# Editing an antibody Fv against a Saprospirales endonuclease domain-containing protein

The target is an endonuclease domain-containing protein from Saprospirales, possibly a single domain of it.

Target sequence: MSYKTVLELARWMRTNPTPAEQIFWSKVRNKKFYGLKFYRQYIIEHSNILGSKSFFISDFYCHQGKTIIEIDGDIHHYQMEYDQLREERLIEMEYNILRFENDLVLNNWNAVESELKRKLLL

Starting Fv, with its heavy and light chains each numbered sequentially: VH: QVQLLESGGGLVQPGRSLRLSCAASGFTLNNYYMHWVRQPPGKGLEWVSGSSPGGSSTVYADSVKGRFTISRDSAKNSLHLQMNSLRVEDTALYYCAKVDLFGILGVAKTWAFGIWGQGTMVTVSS VL: AIRMTQSPSSLSASVGDRVTITCRASQSIFDFLNWYQQKPGKAPNLLIYAADKLQSGVPSRFSGSGSGTDFTLTISSLQPEDFATYYCQQGIRDSTTFGGGTKVEIK

Modelled complex:
Amino acid sequence: MSYKTVLELARWMRTNPTPAEQIFWSKVRNKKFYGLKFYRQYIIEHSNILGSKSFFISDFYCHQGKTIIEIDGDIHHYQMEYDQLREERLIEMEYNILRFENDLVLNNWNAVESELKRKLLL
Amino acid sequence: QVQLLESGGGLVQPGRSLRLSCAASGFTLNNYYMHWVRQPPGKGLEWVSGSSPGGSSTVYADSVKGRFTISRDSAKNSLHLQMNSLRVEDTALYYCAKVDLFGILGVAKTWAFGIWGQGTMVTVSS
Amino acid sequence: AIRMTQSPSSLSASVGDRVTITCRASQSIFDFLNWYQQKPGKAPNLLIYAADKLQSGVPSRFSGSGSGTDFTLTISSLQPEDFATYYCQQGIRDSTTFGGGTKVEIK
């Protein structure tokens, strides 16, 4: 997928959020979460092999702690070999990855908030 | 062995209700995205409804919204479809399907149905 | 809802023929397009996911291409077991739609 197509996909996902993404964004947008800036559908170049670039689009991103936030209730369904290699690349780039289940975001924001505070604010 | 087995179909009059069941074996149904897809006799596939892991998020096709309710029974490892106010155009073979694939182009998830049941026939006729 | 238009609705072909089936989405679905094969009396089987990726166990004579709104399924040399109905399906989010299907019949 070219960078142009990745950019178009990220824009589409920002305008077509899932219910959980919509709730998460409503809680963190405009620096509402302890003054921290969050980004939606943040694009990360994770590899460049002989000019061939590959990209990752995170659900949310916060520069504090270089933290990728994934809202994903279906972690058991990943093609684990592919996803493990990409995750290893992101960890090598010193990104921290924080995952929340869809159900938790939809039904228990206090638990999400507590984990965010612990990871981002110490 | 991973299997899906639908039941609860039958012949009903318009305006009546039916409840379909889908029994899963070989995996924990509650951990997966699960959907209902129907096929009218001699016609193509039509997506009906989907349920997220744990059942907290549900989606419906416009043609069934407000009439059909997808649900889960974790104790029975089963998916259900409550069909109210049935119409003649709801006549179809109803499949239960499991999302097996989240493959993609760097990050995005695609929703594909890797495991299907055999279907249960619903006939709505006066 | 995203509409999926599949063409042709049916075709006749001989064993060994190259067969091409098209699917068009009413708006961009990027690469989130899947293909299924269905034989009479049977449930559908996934052939291709994410536009061009073969499902495990699918013969290499099947291929997918396209991105955005226009997608193609190709069978490079039709075999007797390939006479079936083929469906495209968009899988961009938790709701989805199928194309109308293409019936491939023996000539």
């Amino acid at each position: 997928m070219s960078y142009k197509t990745v950019l178009e996909l990220a824009r589409w996902m920002r305008t077509n959020p899932t219910p959980a993404e919509q709730i998460f964004w409503s809680k963190v947008r405009n620096k509402k979460f302890y003054g921290l800036k969050f980004y939606r559908q943040y694009i990360i170049e994770h590899s460049n092999i002989l000019g061939s670039k590959s990209f990752f689009i995170s659900d949310f991103y916060c520069h504090q702690g270089k933290t990728i936030i994934e809202i994903d209730g279906d972690i058991h369904h990943y093609q684990m070999e592919y996803d493990q290699l990409r995750e290893e690349r992101l960890i090598e780039m010193e990104y921290n990855i924080l995952r929340f289940e869809n159900d938790l975001v939809l039904n228990n924001w206090n638990a999400v908030e507590s984990e965010l505070k612990r990871k981002l604010l110490l | 062995q991973v299997q899906l087995l639908e039941s609860g179909g039958g012949l009903v009059q318009p305006g009546r209700s039916l409840r379909l069941s889908c029994a899963a074996s070989g995996f924990t149904l509650n951990n997966y995205y699960m959907h209902w897809v129907r096929q009218p006799p001699g016609k193509g596939l039509e997506w009906v409804s989907g349920s997220s892991p744990g059942g907290s998020s549900t989606v419906y096709a416009d043609s069934v919204k407000g009439r059909f309710t997808i649900s889960r029974d974790s104790a029975k490892n089963s998916l259900h479809l409550q069909m109210n106010s049935l119409r003649v155009e709801d006549t179809a073979l109803y499949y239960c399907a499991k999302v097996d694939l989240f493959g993609i182009l760097g990050v995005a998830k695609t929703w594909a149905f890797g495991i299907w049941g055999q279907g249960t026939m619903v006939t709505v006729s006066s | 809802a995203i509409r999926m238009t599949q063409s042709p609705s049916s075709l006749s072909a001989s064993v060994g023929d190259r067969v091409t089936i098209t699917c068009r989405a009413s708006q961009s679905i990027f690469d989130f397009l899947n293909w299924y094969q269905q034989k009479p009396g049977k449930a559908p089987n996934l052939l291709i996911y994410a536009a061009d990726k073969l499902q495990s166990g699918v013969p290499s004579r099947f291929s997918g291409s396209g991105s955005g709104t226009d997608f193609t399924l190709t069978i490079s040399s039709l075999q007797p077991e390939d006479f079936a109905t083929y469906y495209c399906q968009q899988g961009i989010r938790d709701s989805t739609t199928f194309g109308g299907g293409t019936k491939v019949e023996i000539k």

All structures and binding effects here are computed rather than measured, and they could be mistaken.

## 1. Heavy F102->K and light Q27->M

This double mutant is predicted to bind the target better than the starting Fv. In CDR-H3, heavy K102 rests against target H77, as the phenylalanine did. In CDR-L1, light Q27 grazes target W12, whereas methionine makes no lasting contact.

The gains appear elsewhere: heavy P53, A108 and W111 now meet target L106, M13 and T18, respectively. The loops may settle more snugly, but neither edit can be credited alone. The mutant becomes the working design.

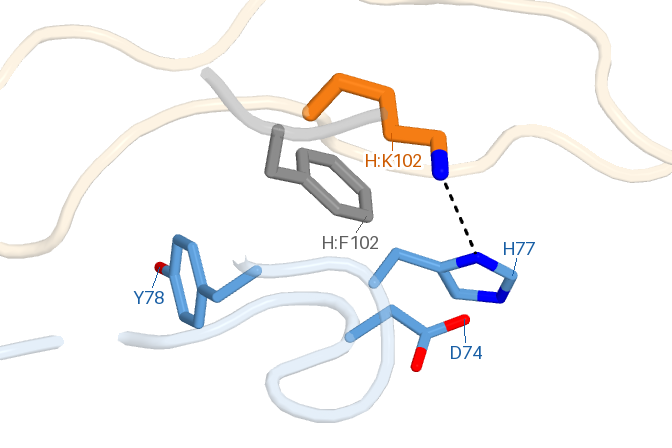
Heavy F102->K beside target D74, H77 and Y78, with the old side chain gray, the new one orange and target residues blue. These views use one predicted model apiece and draw its polar contacts as dashes; only those that persist from model to model count as bonds in the text.

## 2. Heavy L105->D

With heavy L105->D installed, the Fv is expected to be a superior binder. The CDR-H3 leucine lies against target F56, E70, D83 and E87, and its backbone hydrogen-bonds to D83. Aspartate trades all this for a backbone hydrogen bond to target Y82.

Heavy V107 gains contact with target I57 and heavy P53 with target N102, while heavy L101 and K102 leave target G73 and H77. Aspartate would suit the leucine's acidic surroundings poorly, so the loop may adopt a different, more favorable arrangement. The edit is kept.

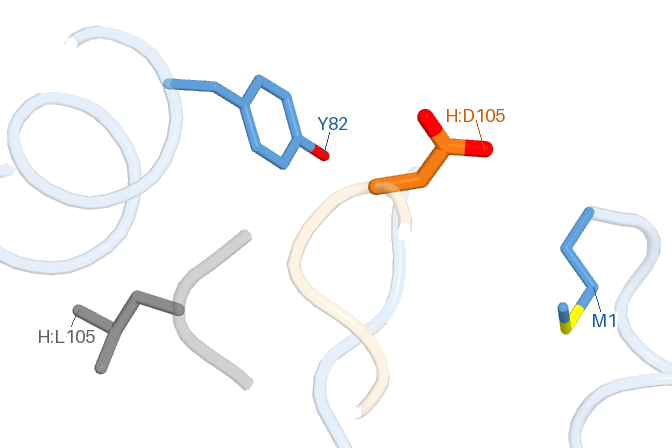
Heavy L105->D near target M1 and Y82, with the old binder laid onto the new pose.

## 3. Heavy V107->K

Relative to the working design, heavy V107->K makes the predicted interaction weaker. This CDR-H3 valine nestles against target M1 and I57, while lysine finds no stable partner. Heavy G106 gains a backbone hydrogen bond with target F55, but heavy P53 and D105 lose target N102 and Y82. A long, charged side chain seems ill suited to this nonpolar patch, and valine stays.

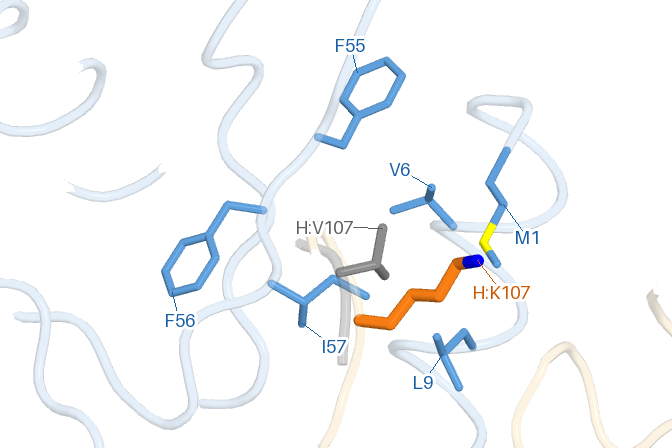
Heavy V107->K among target M1, V6, L9, F55, F56 and I57.

## 4. Heavy Y32->T and Y33->V

With heavy Y32->T and Y33->V, the modelled Fv appears to bind far less tightly. In CDR-H1, heavy position 32 loses its contact with target D74. Heavy position 33, which only brushed target T18 and N102, now sits against I75 and Y78.

The pose shifts, separating heavy P53 from target N102 and D103, and heavy S57 from target P19. Replacing both rings with small, branched side chains may undermine the loop's seating. Neither edit is kept.

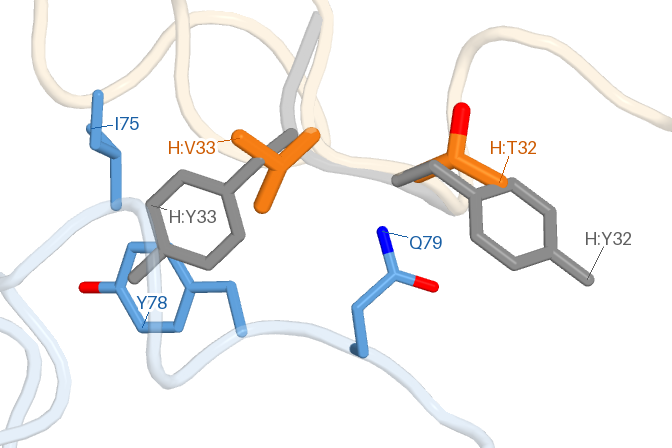
Heavy Y32->T and Y33->V near target I75, Y78 and Q79, with the old binder laid onto the new pose.

## 5. Heavy S56->W and light F30->I

The Fv is modified through heavy S56->W and light F30->I, and its computed affinity falls. In CDR-H2, heavy S56 skims target L106 and N107, whereas tryptophan leans on target D72. Light F30 in CDR-L1 covers target T5, E8, L9 and W12 along a helix, but isoleucine retains only E8 and L9.

The binder moves, gaining contacts with target M1, W12 and F55 while heavy Y32 and P53 lose theirs. Either added bulk or the missing ring could be responsible. Both edits are dropped.

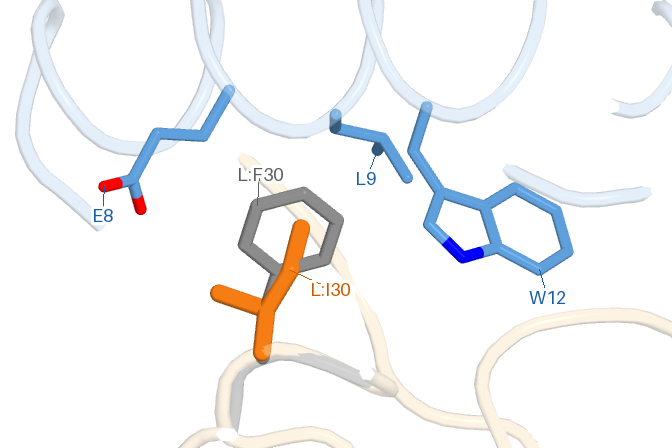
Light F30->I beside target E8, L9 and W12, with the old binder laid onto the new pose.

## 6. Heavy P53->H and light D31->L

This mutant is predicted to bind about as well as the working design. Heavy position 53 in CDR-H2 exchanges target N102 and D103 for G73. In CDR-L1, light L31 settles against target M1, which the aspartate hardly reached.

Among other changes, heavy S56 gains a hydrogen bond to target D103, while heavy S57 and W111 lose target P19 and T18. Gains and losses seem to cancel, and neither edit is carried forward.

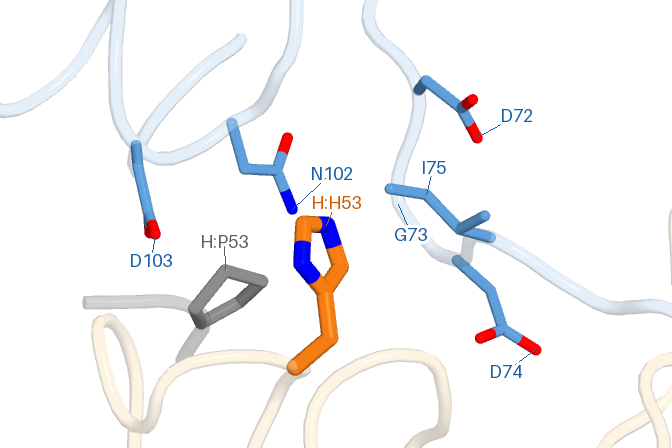
Heavy P53->H near target D72, G73, D74, I75, N102 and D103.

## 7. Light R93->V

With light R93->V installed, the Fv is expected to be a far inferior binder. The CDR-L3 arginine lies along target W12 and T18 and hydrogen-bonds to the backbone of target N16. Valine keeps only W12, and heavy W111 also loses target T18. Arginine probably matters for both its reach and its hydrogen-bonding tip, which valine lacks. Arginine stays.

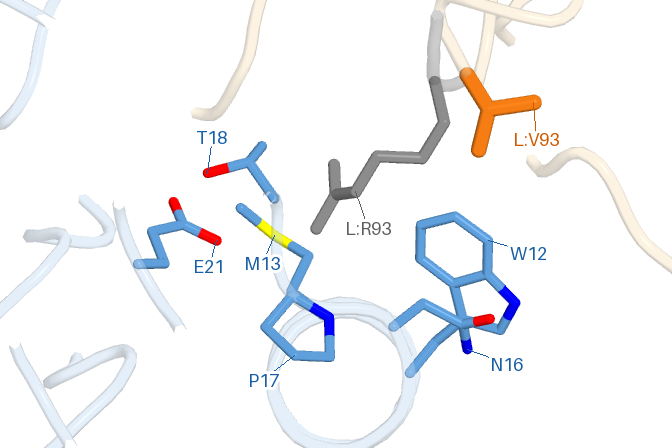
Light R93->V beside target W12, N16, T18 and E21.

## 8. Heavy P53->G and light F30->W

Relative to the working design, heavy P53->G and light F30->W make the predicted interaction stronger. Light W30 preserves contact with target E8, L9 and W12 and hydrogen-bonds to the backbone of T5, which a phenylalanine ring cannot do.

Heavy G53 gives up proline's contact with target N102 and only grazes D103. However, the pose shifts, and heavy S52 and the backbones of heavy G54 and G55 now hydrogen-bond to target D103. Heavy D100 leaves the like-charged target D74, while heavy D105 and W111 lose target Y82 and T18. A more flexible loop and a larger ring may both help. Both edits are kept.

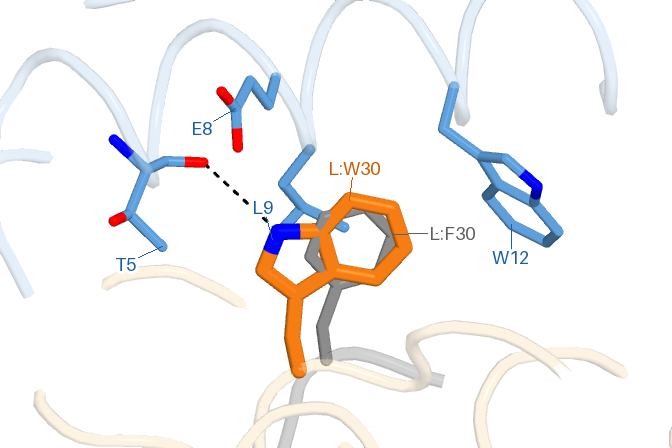
Light F30->W against target T5, E8, L9 and W12.

## 9. Heavy I115->L

With heavy I115->L, the modelled Fv appears to bind just as tightly. Neither side chain at this CDR-H3 position steadily touches the target, so a conservative swap plausibly changes little. The working design retains isoleucine.

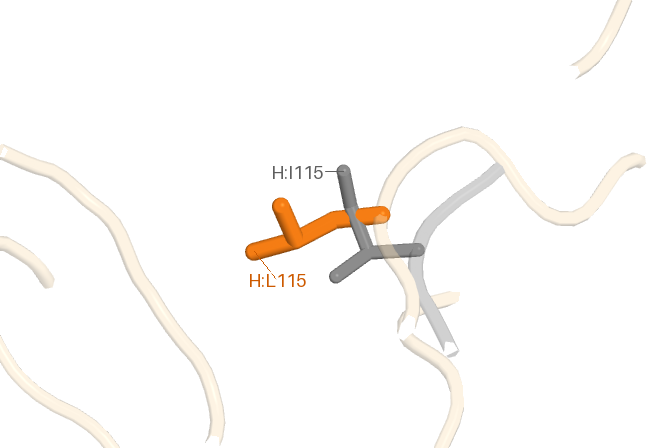
Heavy I115->L, with no target residue close enough to be drawn.

## 10. Heavy D105->Q and light W30->K

The Fv is modified through heavy D105->Q and light W30->K, and its computed affinity falls sharply. The mutant cannot be placed reliably on the target, so its contacts are unknown. Beforehand, heavy D105 has no lasting contact, while light W30 covers the target helix around L9. Losing that ring is the likelier cause, though the pair cannot establish it. Both edits are dropped.

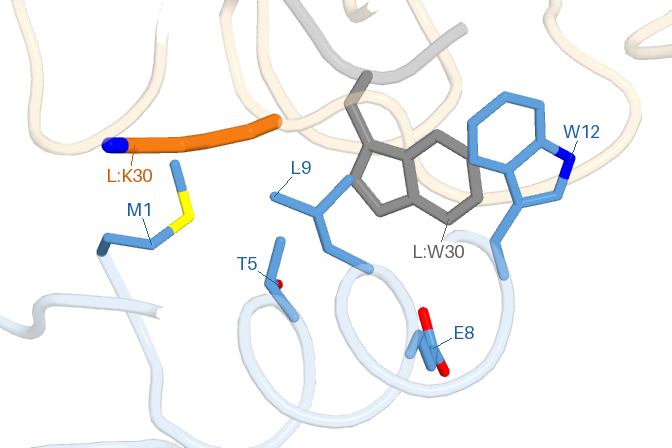
Light W30->K with target M1, T5, E8, L9 and W12.

## 11. Light D94->E

The light D94->E mutant is predicted to bind the target better. The CDR-L3 aspartate just brushes target P19, and glutamate has no persistent contact. The backbone hydrogen bond with target I57 passes from heavy V107 to heavy G106. Heavy S56 leaves target L106, and light W30 loses its bond to target T5. These contacts do not explain the improvement. The edit joins the working design.

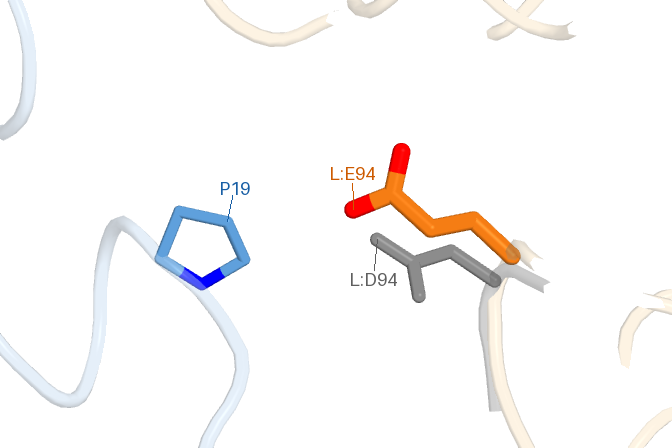
Light D94->E near target P19.

## 12. Heavy N31->I and S56->E

With heavy N31->I and S56->E installed, the Fv is expected to be an inferior binder. Heavy position 31 in CDR-H1 makes only glancing contacts either way. Heavy S56 hydrogen-bonds to target N107, whereas glutamate merely rests against L106 and N107.

The lost bond, or a negative charge near target D103, may outweigh new contacts elsewhere with target T5, Y78 and N102. The edits' effects are not separated, and neither is kept.

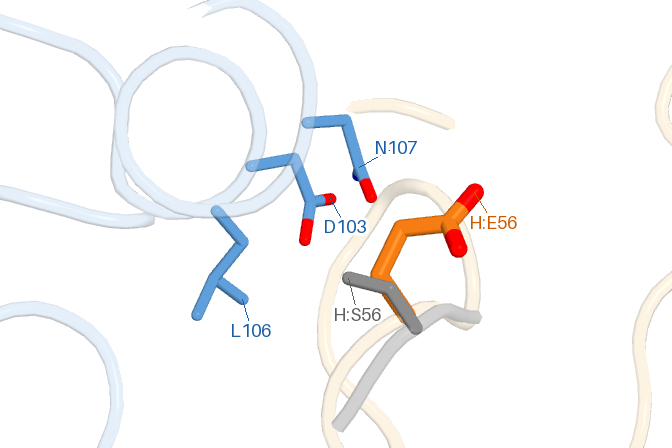
Heavy S56->E beside target D103, L106 and N107.

## 13. Heavy K98->N and light I92->P

Relative to the working design, heavy K98->N and light I92->P make the predicted interaction much weaker. Beforehand, heavy K98 in CDR-H3 grazes target H77, and light I92 in CDR-L3 presses against target W12. No trustworthy pose emerges for the mutant. Proline may distort its loop, or the lysine's charge may be missed. Both edits are dropped.

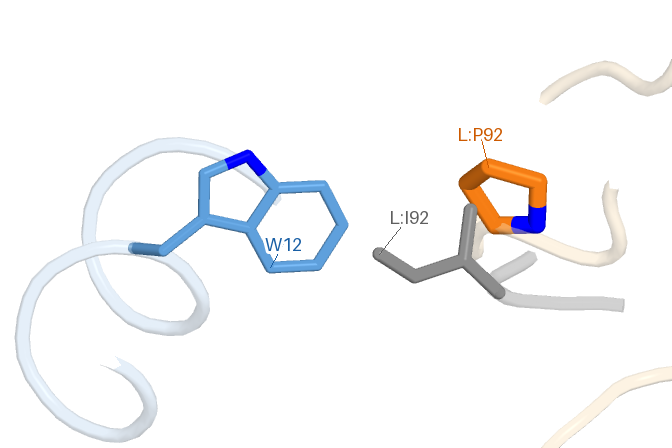
Light I92->P with target W12.

## 14. Heavy V107->K

With heavy V107->K, now made in the updated working design, the modelled Fv appears to bind far less tightly. Lysine again gives up target M1 and I57, this time touching F56. Heavy G106 gains a backbone hydrogen bond with target F55 but loses its bond to R86, and light W30 regains target T5. Losses in both backgrounds suggest that this site prefers a compact, nonpolar side chain. Valine stays.

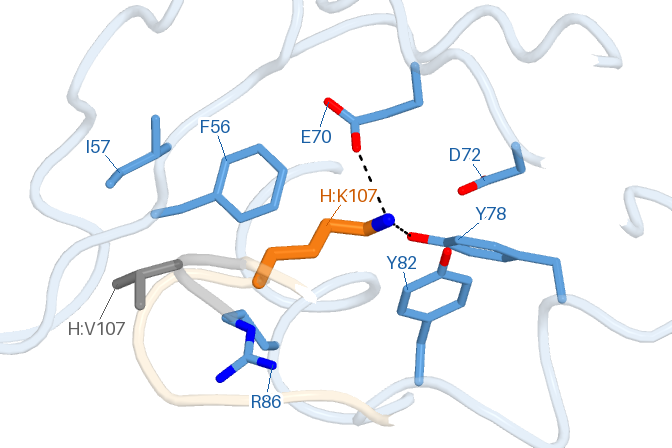
Heavy V107->K near target F56, I57, Y82 and R86.

## 15. Heavy Y32->L

The Fv is modified through heavy Y32->L, and its computed affinity rises. Leucine keeps the tyrosine's contact with target D74 but releases H77. Heavy N31 now hydrogen-bonds to target E101 and touches D103, and heavy Y33 meets target N102. Heavy S52 and G54 lose their bonds to target D103.

Leucine may let its neighbors approach more closely. The ring at heavy position 32 is evidently dispensable here, so its loss alone may not explain mutant 4. The edit is kept.

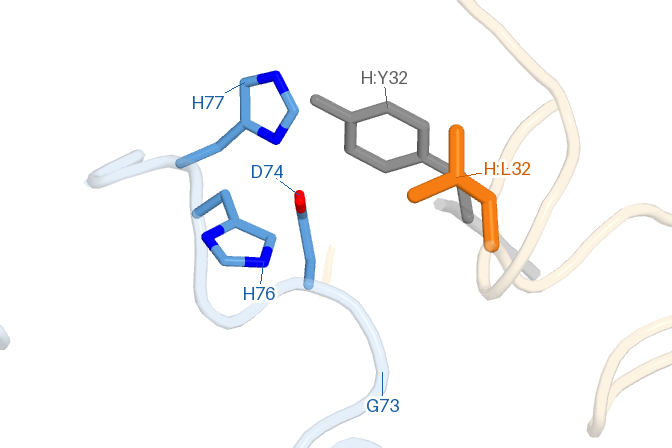
Heavy Y32->L beside target G73, D74, H76 and H77.

## The final design

Mutant 15 is the best overall and is predicted to bind far better than the starting Fv. It carries heavy Y32->L, P53->G, F102->K and L105->D, with light Q27->M, F30->W and D94->E.

Final sequence: VH: QVQLLESGGGLVQPGRSLRLSCAASGFTLNNLYMHWVRQPPGKGLEWVSGSSGGGSSTVYADSVKGRFTISRDSAKNSLHLQMNSLRVEDTALYYCAKVDLKGIDGVAKTWAFGIWGQGTMVTVSS VL: AIRMTQSPSSLSASVGDRVTITCRASMSIWDFLNWYQQKPGKAPNLLIYAADKLQSGVPSRFSGSGSGTDFTLTISSLQPEDFATYYCQQGIRESTTFGGGTKVEIK

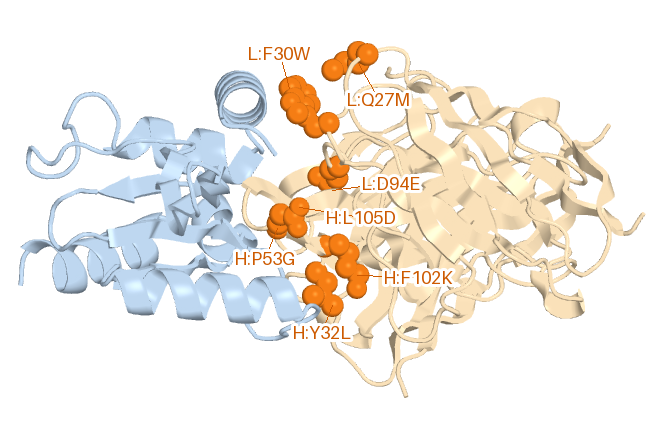
The final complex, with the target pale blue, the binder pale orange and side chains that differ from the start as orange spheres.

## What this target wants

Along the target helix bearing L9 and W12, the predictions favor an aromatic ring at light 30, though every edit there had a partner. Nonpolar light F32 and I92 share this surface, and light R93 supplies a long hydrogen-bond donor that reaches the backbone of target N16.

In CDR-H3, they favor compact, nonpolar heavy V107 against target M1 and I57, and aspartate over leucine at heavy 105. In the final model, heavy A108 touches target M13, and the heavy G106 backbone bonds to target I57 and R86. Lysines match the acidic patch, with salt bridges from heavy K98 to target D74 and from heavy K109 to target D72 and D83.

Leucine is favored at heavy 32, between polar heavy N31 and Y33, which hydrogen-bond to target E101 and N102. Small heavy G53 and S56 bond to target N107. Light E94 is favored without a clear structural reason.

The predictions argue most directly against lysine at heavy 107 and valine at light 93. Paired edits also caution against shrinking heavy 32 and 33 together, bulk or negative charge at heavy 56, removing the ring at light 30, and combining heavy K98->N with light I92->P.